The starting design is a 64-residue helical minibinder that lays its first and third helices against the target, the molybdopterin synthase sulfur carrier subunit of Micromonas pusilla.

Target: MPRIKVLYFARAREVTGGLADETHDLPDDECHTDALRLALVAKHPGLESVLRTAVFAVNQEYSDGRVSLSERDEVAVIPPISGG

Starting design: SKIFKFVIEILKKLEEGGDKEELKKELEEKYEEFLKEHGDDEESRKVKRAYEIALEIIDDAIRN

Predicted structure:
């Protein structure tokens, strides 16, 4: 199972109880940003509203749509202050 | 994009307790540089949104 490091900024960090980052294991056949979003909400229900407007950066690049993830990829969750 | 990497680096420094006003100035200078070199194509608008969100985060940190 690929291990994905998730970085939490601003409101996302608050909702996760102050976590700066966290590792999420995803199934090999479902290793992408849409599956990651579901895993994040499953573990931290408060992220559901935050993720609606948050920007995802995969390996420090802007992510739009479904992006495939691999072992030790880094995903930053960056929510806007007003949107979240 | 290497410009988005800069945004992430600024946000990490803010989390680590960096100088909020200095970080804001660095981000504003880079954003101004980006605006001079890019127009309103779809990719540029995404980068602009990332800069604007980062500036909101820093401004909120300064106020609180």
């Amino acid at each position: 199972m690929p291990r994905i490091k998730v970085l939490y900024f601003a409101r996302a960090r608050e909702v996760t109880g102050g976590l700066a980052d966290e590792t999420h294991d995803l199934p090999d056949d479902e290793c992408h940003t849409d599956a990651l979003r579901l895993a994040l909400v499953a573990k931290h229900p408060g992220l559901e509203s935050v993720l609606r407007t948050a920007v995802f950066a995969v390996n420090q690049e802007y992510s739009d749509g479904r992006v495939s993830l691999s072992e030790r990829d880094e995903v930053a969750v960056i929510p806007p202050i007003s949107g979240g | 994009s290497k410009i988005f990497k800069f945004v992430i680096e600024i946000l990490k420094k803010l989390e680590e307790g960096g100088d909020k006003e200095e970080l804001k100035k660095e981000l504003e200078e880079k954003y101004e540089e980006f605006l001079k070199e890019h127009g309103d194509d779809e990719e540029s608008r995404k980068v602009k949104r990332a800069y604007e969100i980062a500036l909101e985060i820093i401004d909120d940190a300064i106020r609180n």

Helix 1 runs past the target's Phe9, Arg13, Gln60 and Ile78, while helix 3 stretches from the target's Tyr62 to its Ile81. All structures here are computer models, and each effect on binding is a prediction from scoring them.

## Variant 1

Problem: The binder's Ile53 rests on the target's Val55 and Pro80. What does valine in its place do?

Solution: It underperforms the starting design in silico and is dropped. No reliable pose emerges, perhaps because the shorter side chain fills this nonpolar patch poorly.

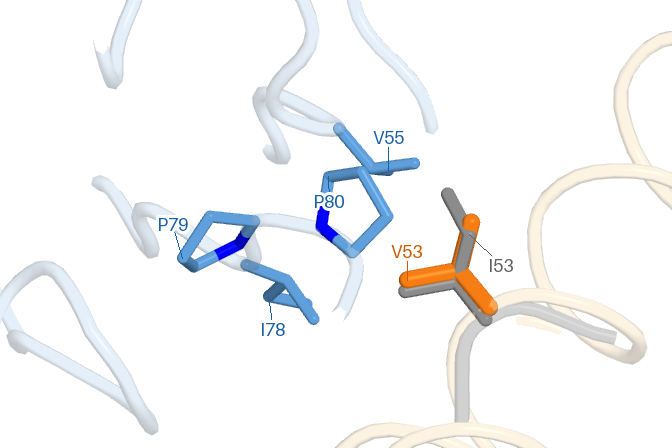
Valine in place of Ile53 near target Val55, Ile78 and Pro80, with the old side chain gray, the new orange and target residues blue. The close-ups each come from a single predicted structure, whose polar contacts are dashed; the text follows the consensus of the predictions, so the two can differ.

## Variant 2

Problem: What about alanine in place of Phe6, which has no steady target contact, and glutamine in place of Glu15, which forms a salt bridge with target Arg13?

Solution: Superior by the score, the pair becomes the running best. Gln15 meets target Phe9, binder Ile53 gains target Ile78, and Ala6 stays uninvolved. The salt bridge seems dispensable, though neither mutation can be credited alone.

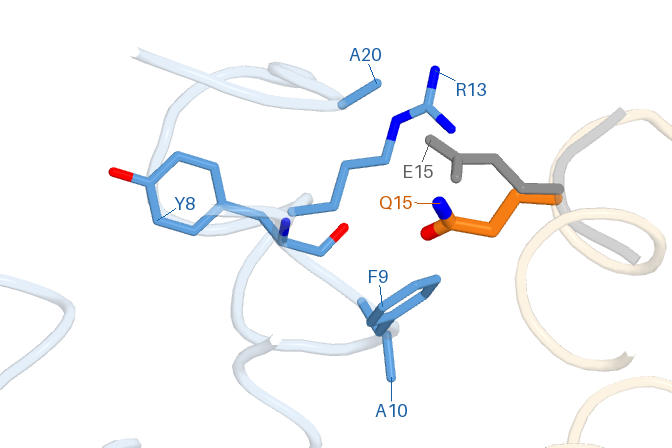
Glutamine in place of Glu15, with target Phe9 and Arg13.

## Variant 3

Problem: Gln15 touches target Phe9, and Arg49 hydrogen-bonds to target Thr53's backbone. How do valine in place of Gln15 and leucine in place of Arg49 fare?

Solution: They underperform badly in silico and are discarded. The pose is uncertain, possibly because neither new side chain can hydrogen-bond.

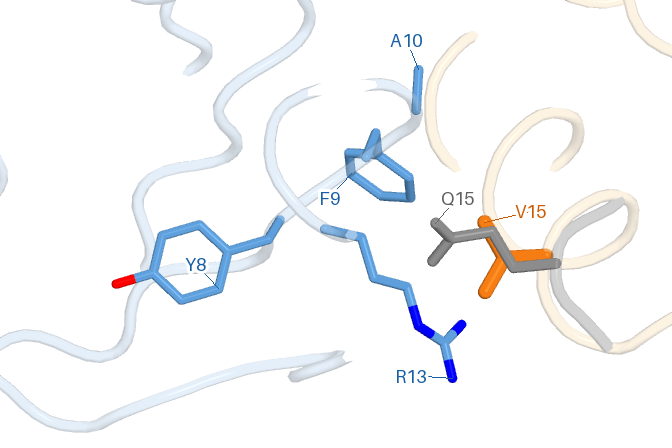
Valine in place of Gln15, laid onto the earlier pose near target Phe9 and Arg13.

## Variant 4

Problem: What follows from valine in place of Ile57, which lies against target Ala10 and Ile81?

Solution: The variant is inferior by the score and is not kept. Val57 retains both partners but may cover them less fully. Farther away, binder Ser1 loses a backbone hydrogen bond to target Glu61.

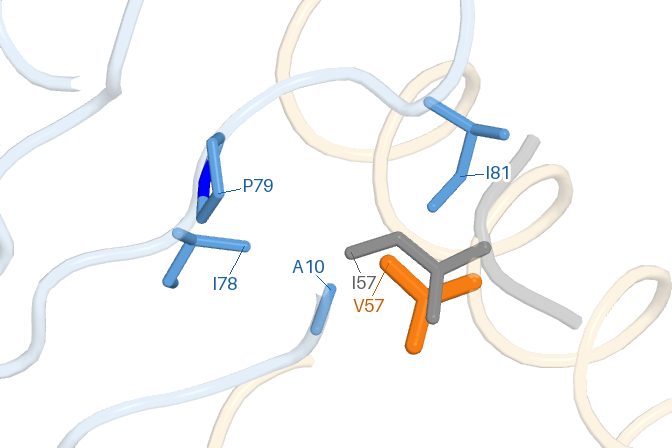
Valine in place of Ile57, with target Ala10 and Ile81.

## Variant 5

Problem: Ile8 touches target Ala57, Gln60 and Ile78, Ala50 has no steady partner, and Asp60 touches target Ile81. What if valine stands in place of Ile8, methionine in place of Ala50 and histidine in place of Asp60?

Solution: This variant far outperforms the running best in silico and replaces it. Val8 keeps only target Gln60, Met50 reaches target Tyr62, and His60 stays on target Ile81. Binder Lys5 gains a backbone-to-backbone hydrogen bond with target Gln60. A smaller residue 8 may let the helix settle while methionine adds nonpolar contact, but their shares are unknown.

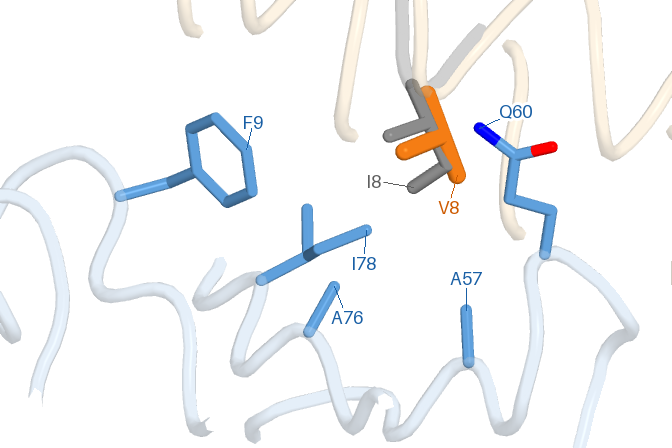
Valine in place of Ile8, with target Ala57, Gln60 and Ile78.

## Variant 6

Problem: Glu9 hydrogen-bonds to target Gln60, and Leu11 sits against target Phe9 and Ile78. What comes of arginine in place of Glu9 and histidine in place of Leu11?

Solution: The result is far inferior by the score and is set aside, with no dependable pose. Polar histidine may suit that greasy patch poorly, or the charge reversal may hurt.

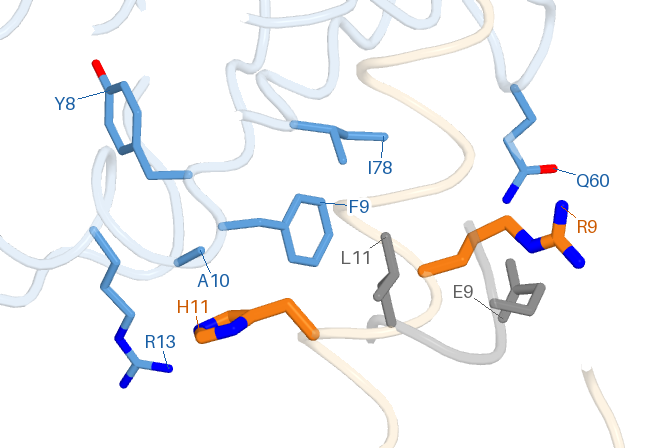
Histidine in place of Leu11 and arginine in place of Glu9, laid onto the earlier pose near target Phe9, Gln60 and Ile78.

## Variant 7

Problem: Gln15 now touches target Phe9 and hydrogen-bonds to target Arg13 and Tyr8's backbone. What does tyrosine in its place do?

Solution: It underperforms heavily in silico and is dropped. The binder shifts, bringing Tyr15 to target Ala42 and pulling binder Lys5 off target Gln60. The bulky ring probably cannot reproduce the amide's hydrogen bonds.

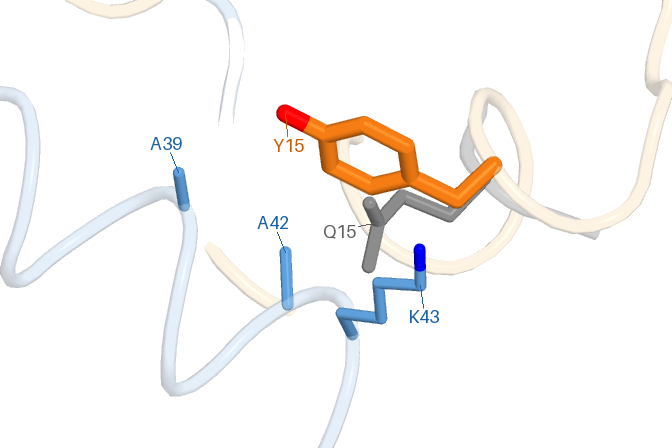
Tyrosine in place of Gln15 near target Ala39, Ala42 and Lys43, with the old binder laid onto the new pose.

## Variant 8

Problem: Lys5 bonds to target Gln60's backbone, Leu11 touches target Phe9 and Ile78, and Glu56 bonds to target Ile81's backbone. What about proline in place of Lys5, isoleucine in place of Leu11 and glycine in place of Glu56?

Solution: Far inferior by the score, the trio is discarded. Its placement is uncertain. Proline, which lacks a backbone NH and strains helices, is one plausible cause.

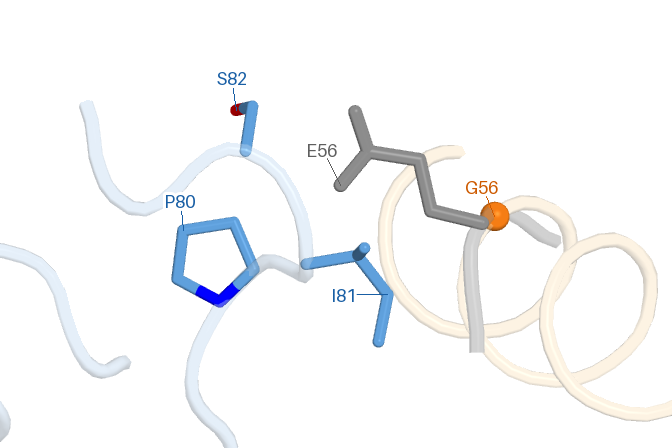
Glycine in place of Glu56, laid onto the earlier pose near target Pro80, Ile81 and Ser82.

## Variant 9

Problem: Met50 touches target Tyr62, and His60 touches target Ile81. How do tyrosine in place of Met50 and phenylalanine in place of His60 compare?

Solution: They underperform in silico and are not kept. Tyr50 adds target Val55 and hydrogen-bonds to the backbones of target Phe56 and Ser63, while Phe60 retains target Ile81. Binder Gln15 loses its hydrogen bond to target Arg13, so local gains may carry distant costs.

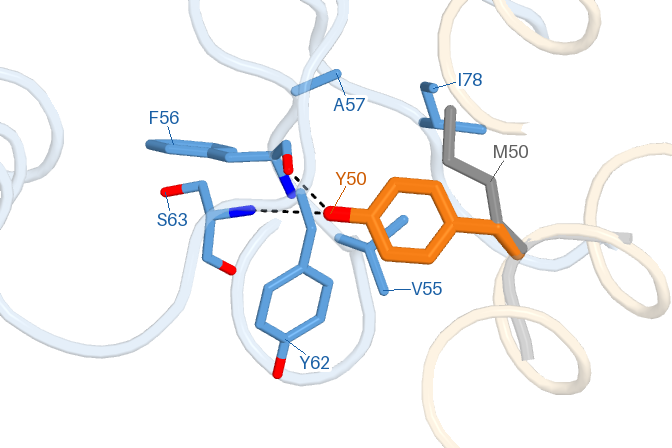
Tyrosine in place of Met50, with target Val55, Phe56, Tyr62 and Ser63.

## Variant 10

Problem: Lys12 touches target Phe9 and pairs with target Glu74, Lys46 touches target Tyr62, and His60 touches target Ile81. What happens with arginine in place of Lys12, leucine in place of Lys46 and isoleucine in place of His60?

Solution: The variant is far inferior by the score and is dropped. Without a trustworthy pose, the contacts cannot say why.

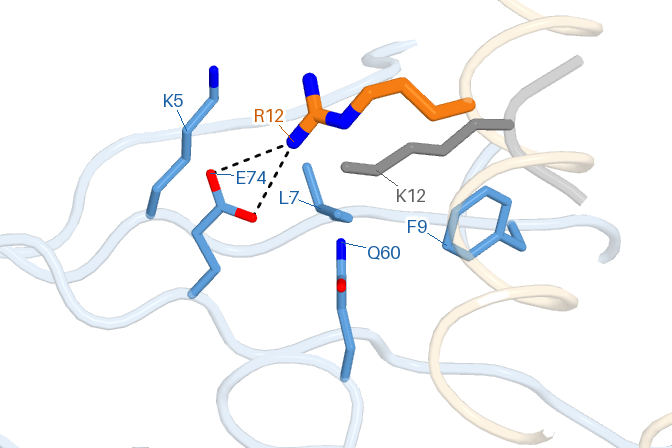
Arginine in place of Lys12, with target Phe9 and Glu74.

## Variant 11

Problem: Leu11 meets target Phe9 and Ile78, and Ile57 meets target Ala10 and Ile81. What of lysine in place of Leu11 with valine in place of Ile57?

Solution: The pair underperforms by a wide margin in silico and is discarded. No firm pose emerges. Val57 was already unfavorable alone, and a charge among nonpolar residues probably adds to the cost.

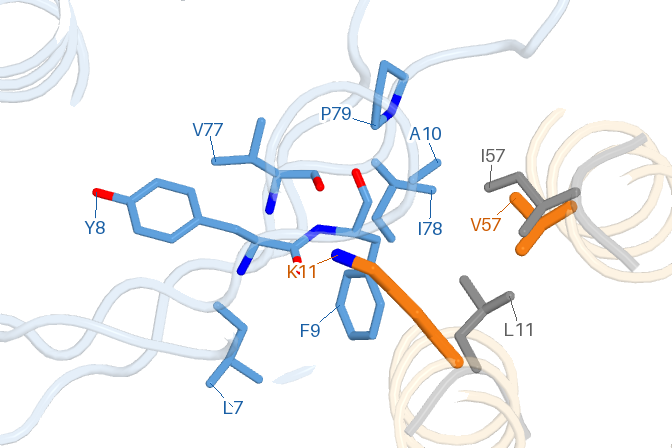
Lysine in place of Leu11 and valine in place of Ile57, laid onto the earlier pose near target Phe9, Ala10 and Ile78.

## Variant 12

Problem: Lys5 holds target Gln60, and Ile53 spans target Val55, Ile78 and Pro80. How do phenylalanine in place of Lys5 and valine in place of Ile53 fare?

Solution: They are inferior by the score, so the running best stands. Phe5 moves to target Glu61, and Val53 misses target Val55, again suggesting that valine is too short.

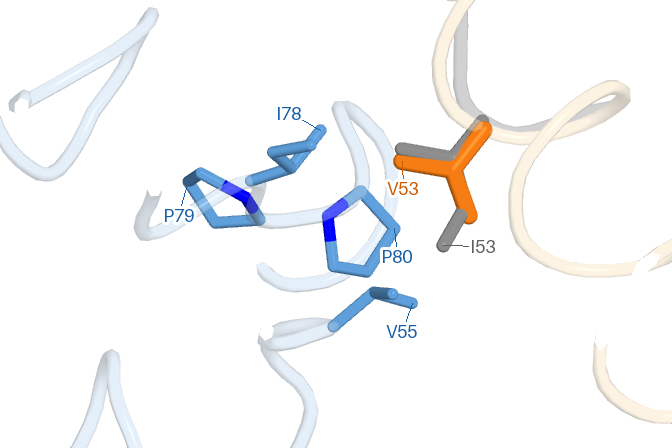
Valine in place of Ile53, with target Val55, Ile78 and Pro80.

## Variant 13

Problem: Phe4 touches target Glu61 and Tyr62, and Met50 shares that tyrosine. What about lysine in place of Phe4 and isoleucine in place of Met50?

Solution: This variant greatly underperforms in silico and is dropped. Ile50 reaches target Val55 and Tyr62, but Lys4 only grazes target Gln60. The lost aromatic contact is the likelier cause.

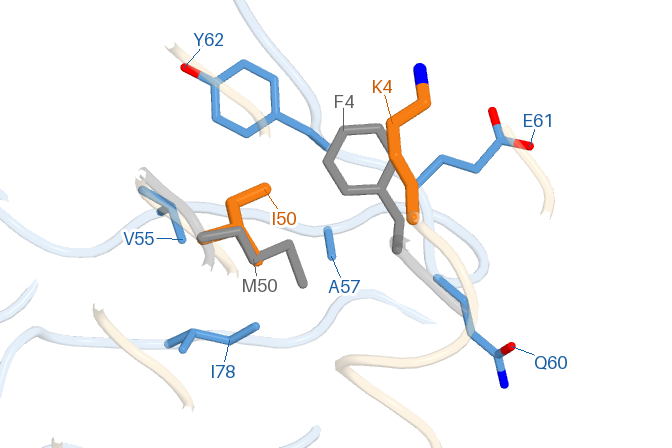
Lysine in place of Phe4 and isoleucine in place of Met50, with target Val55, Gln60, Glu61 and Tyr62.

## Variant 14

Problem: Ser1 brushes target Gln60 and Glu61, Ile53 spans target Val55, Ile78 and Pro80, and His60 touches target Ile81. What follows from asparagine in place of both Ser1 and Ile53, with glutamate in place of His60?

Solution: Inferior by the score, the set is not kept. Asn1 and Asn53 hydrogen-bond to the backbones of target Gln60 and Ile78 respectively, and Glu60 retains target Ile81. These bonds may not repay the lost nonpolar cover, or binder Lys5 and Val8 leaving target Gln60.

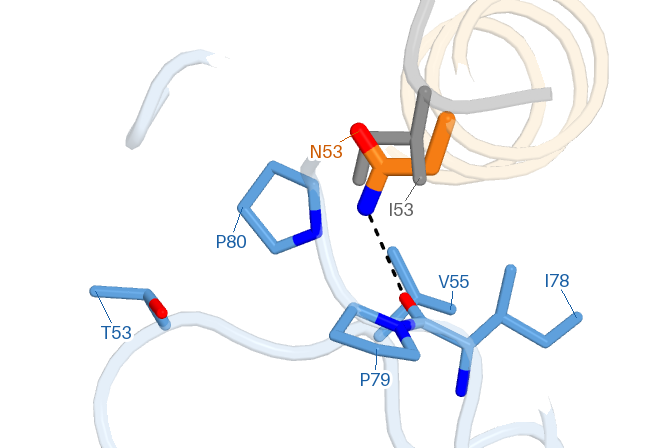
Asparagine in place of Ile53, with target Val55, Ile78, Pro79 and Pro80.

## Variant 15

Problem: What does methionine do in place of Val8, which touches target Gln60?

Solution: It is far inferior by the score and is discarded. Met8 adds target Phe9, Ala76 and Ile78, but binder Lys5 and Glu9 lose their hydrogen bonds to target Gln60. The longer side chain probably props the helix away.

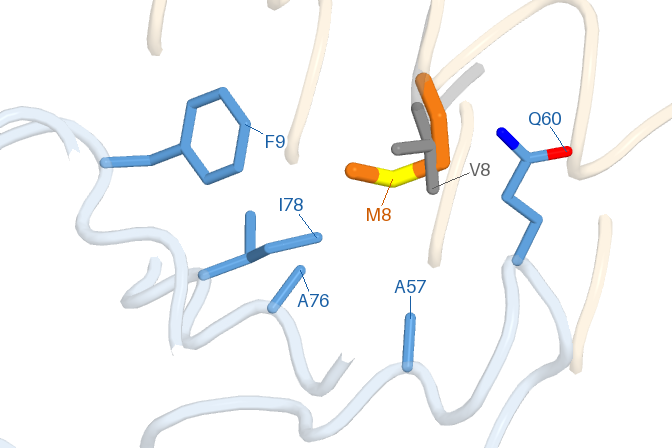
Methionine in place of Val8, with target Phe9, Gln60, Ala76 and Ile78.

## Variant 16

Problem: Glu56 touches target Ile81 and hydrogen-bonds to its backbone. What does glycine in its place do alone?

Solution: It outperforms the running best in silico and is carried forward. Gly56 hardly reaches target Ile81, so the contacts do not explain the gain. Variant 8 probably suffered from its other mutations.

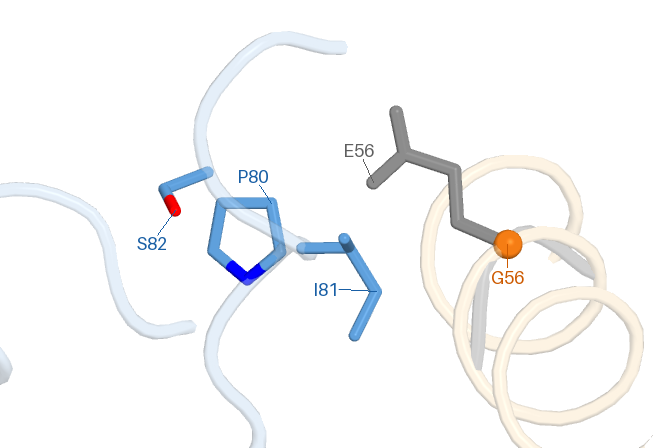
Glycine in place of Glu56, with target Pro80, Ile81 and Ser82.

## Variant 17

Problem: Lys5 holds target Gln60, Glu33 has no steady partner, and Ile53 spans target Val55, Ile78 and Pro80. What about arginine in place of both Lys5 and Glu33, with leucine in place of Ile53?

Solution: The combination underperforms sharply in silico and is dropped. Leu53 keeps the same partners and Arg33 has none. Arg5 swaps target Gln60 for a salt bridge with target Glu74, and binder Phe4 leaves target Tyr62, suggesting that helix 1 is displaced.

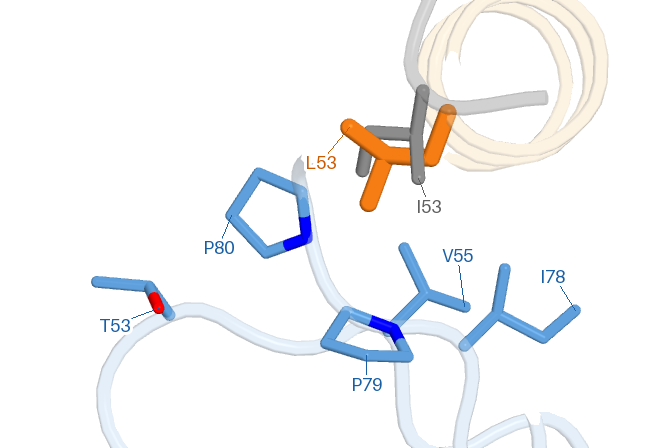
Leucine in place of Ile53, with target Thr53, Val55, Ile78 and Pro80.

## Variant 18

Problem: Ile3 has no steady partner, and Ile53 spans target Val55, Ile78 and Pro80. How do methionine in place of Ile3 and leucine in place of Ile53 compare?

Solution: They are about level by the score, and the running best stays. Met3 remains uninvolved and Leu53 preserves the contacts. Leucine seems tolerated, pointing to the arginines in variant 17.

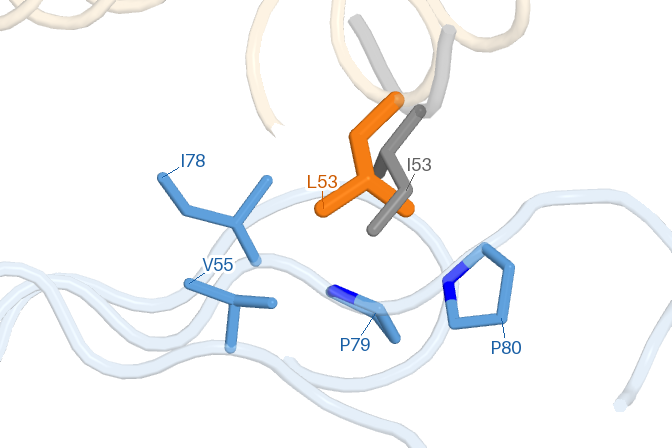
Leucine in place of Ile53, with target Val55, Ile78, Pro79 and Pro80.

## The final design

Variant 16 is the overall best, far outperforming the start in silico with a confidently modelled interface. It carries Ala6, Val8, Gln15, Met50, Gly56 and His60.

Final design: SKIFKAVVEILKKLQEGGDKEELKKELEEKYEEFLKEHGDDEESRKVKRMYEIALGIIDHAIRN

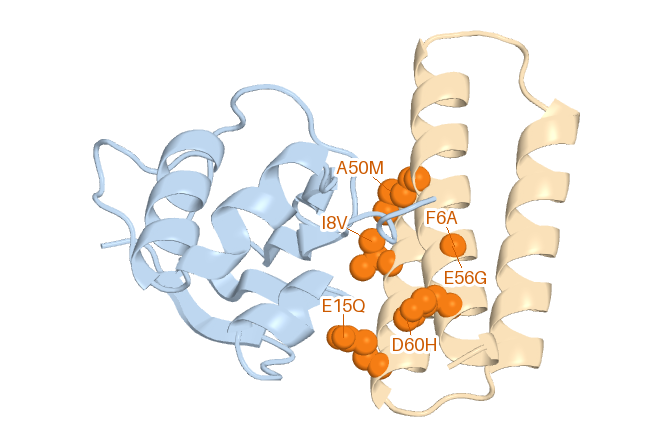
The final complex, with the target pale blue, the binder pale orange and side chains that differ from the start as orange spheres.

## What this target wants

The predictions favor a nonpolar core: binder Leu11 on target Phe9 and Ile78, isoleucine or leucine at 53 across target Val55, Ile78 and Pro80, and Ile57 on target Ala10 and Ile81. They also favor binder Phe4 and Met50 against target Tyr62.

Along helix 1, they favor compact Val8, with Lys5 and Glu9 bonded to target Gln60, Lys12 paired with target Glu74, and Gln15 bonded to target Tyr8 and Arg13. Near target Ile81, they favor glycine at binder position 56, with His60 part of the best combination. Many of these preferences rest on grouped mutations and remain tentative.

The predictions disfavor valine at binder position 53 or 57, methionine at 8, tyrosine at 15 and, less certainly, polar replacements at 4 or 11. Extra contacts tend not to pay when they loosen the hold on target Gln60.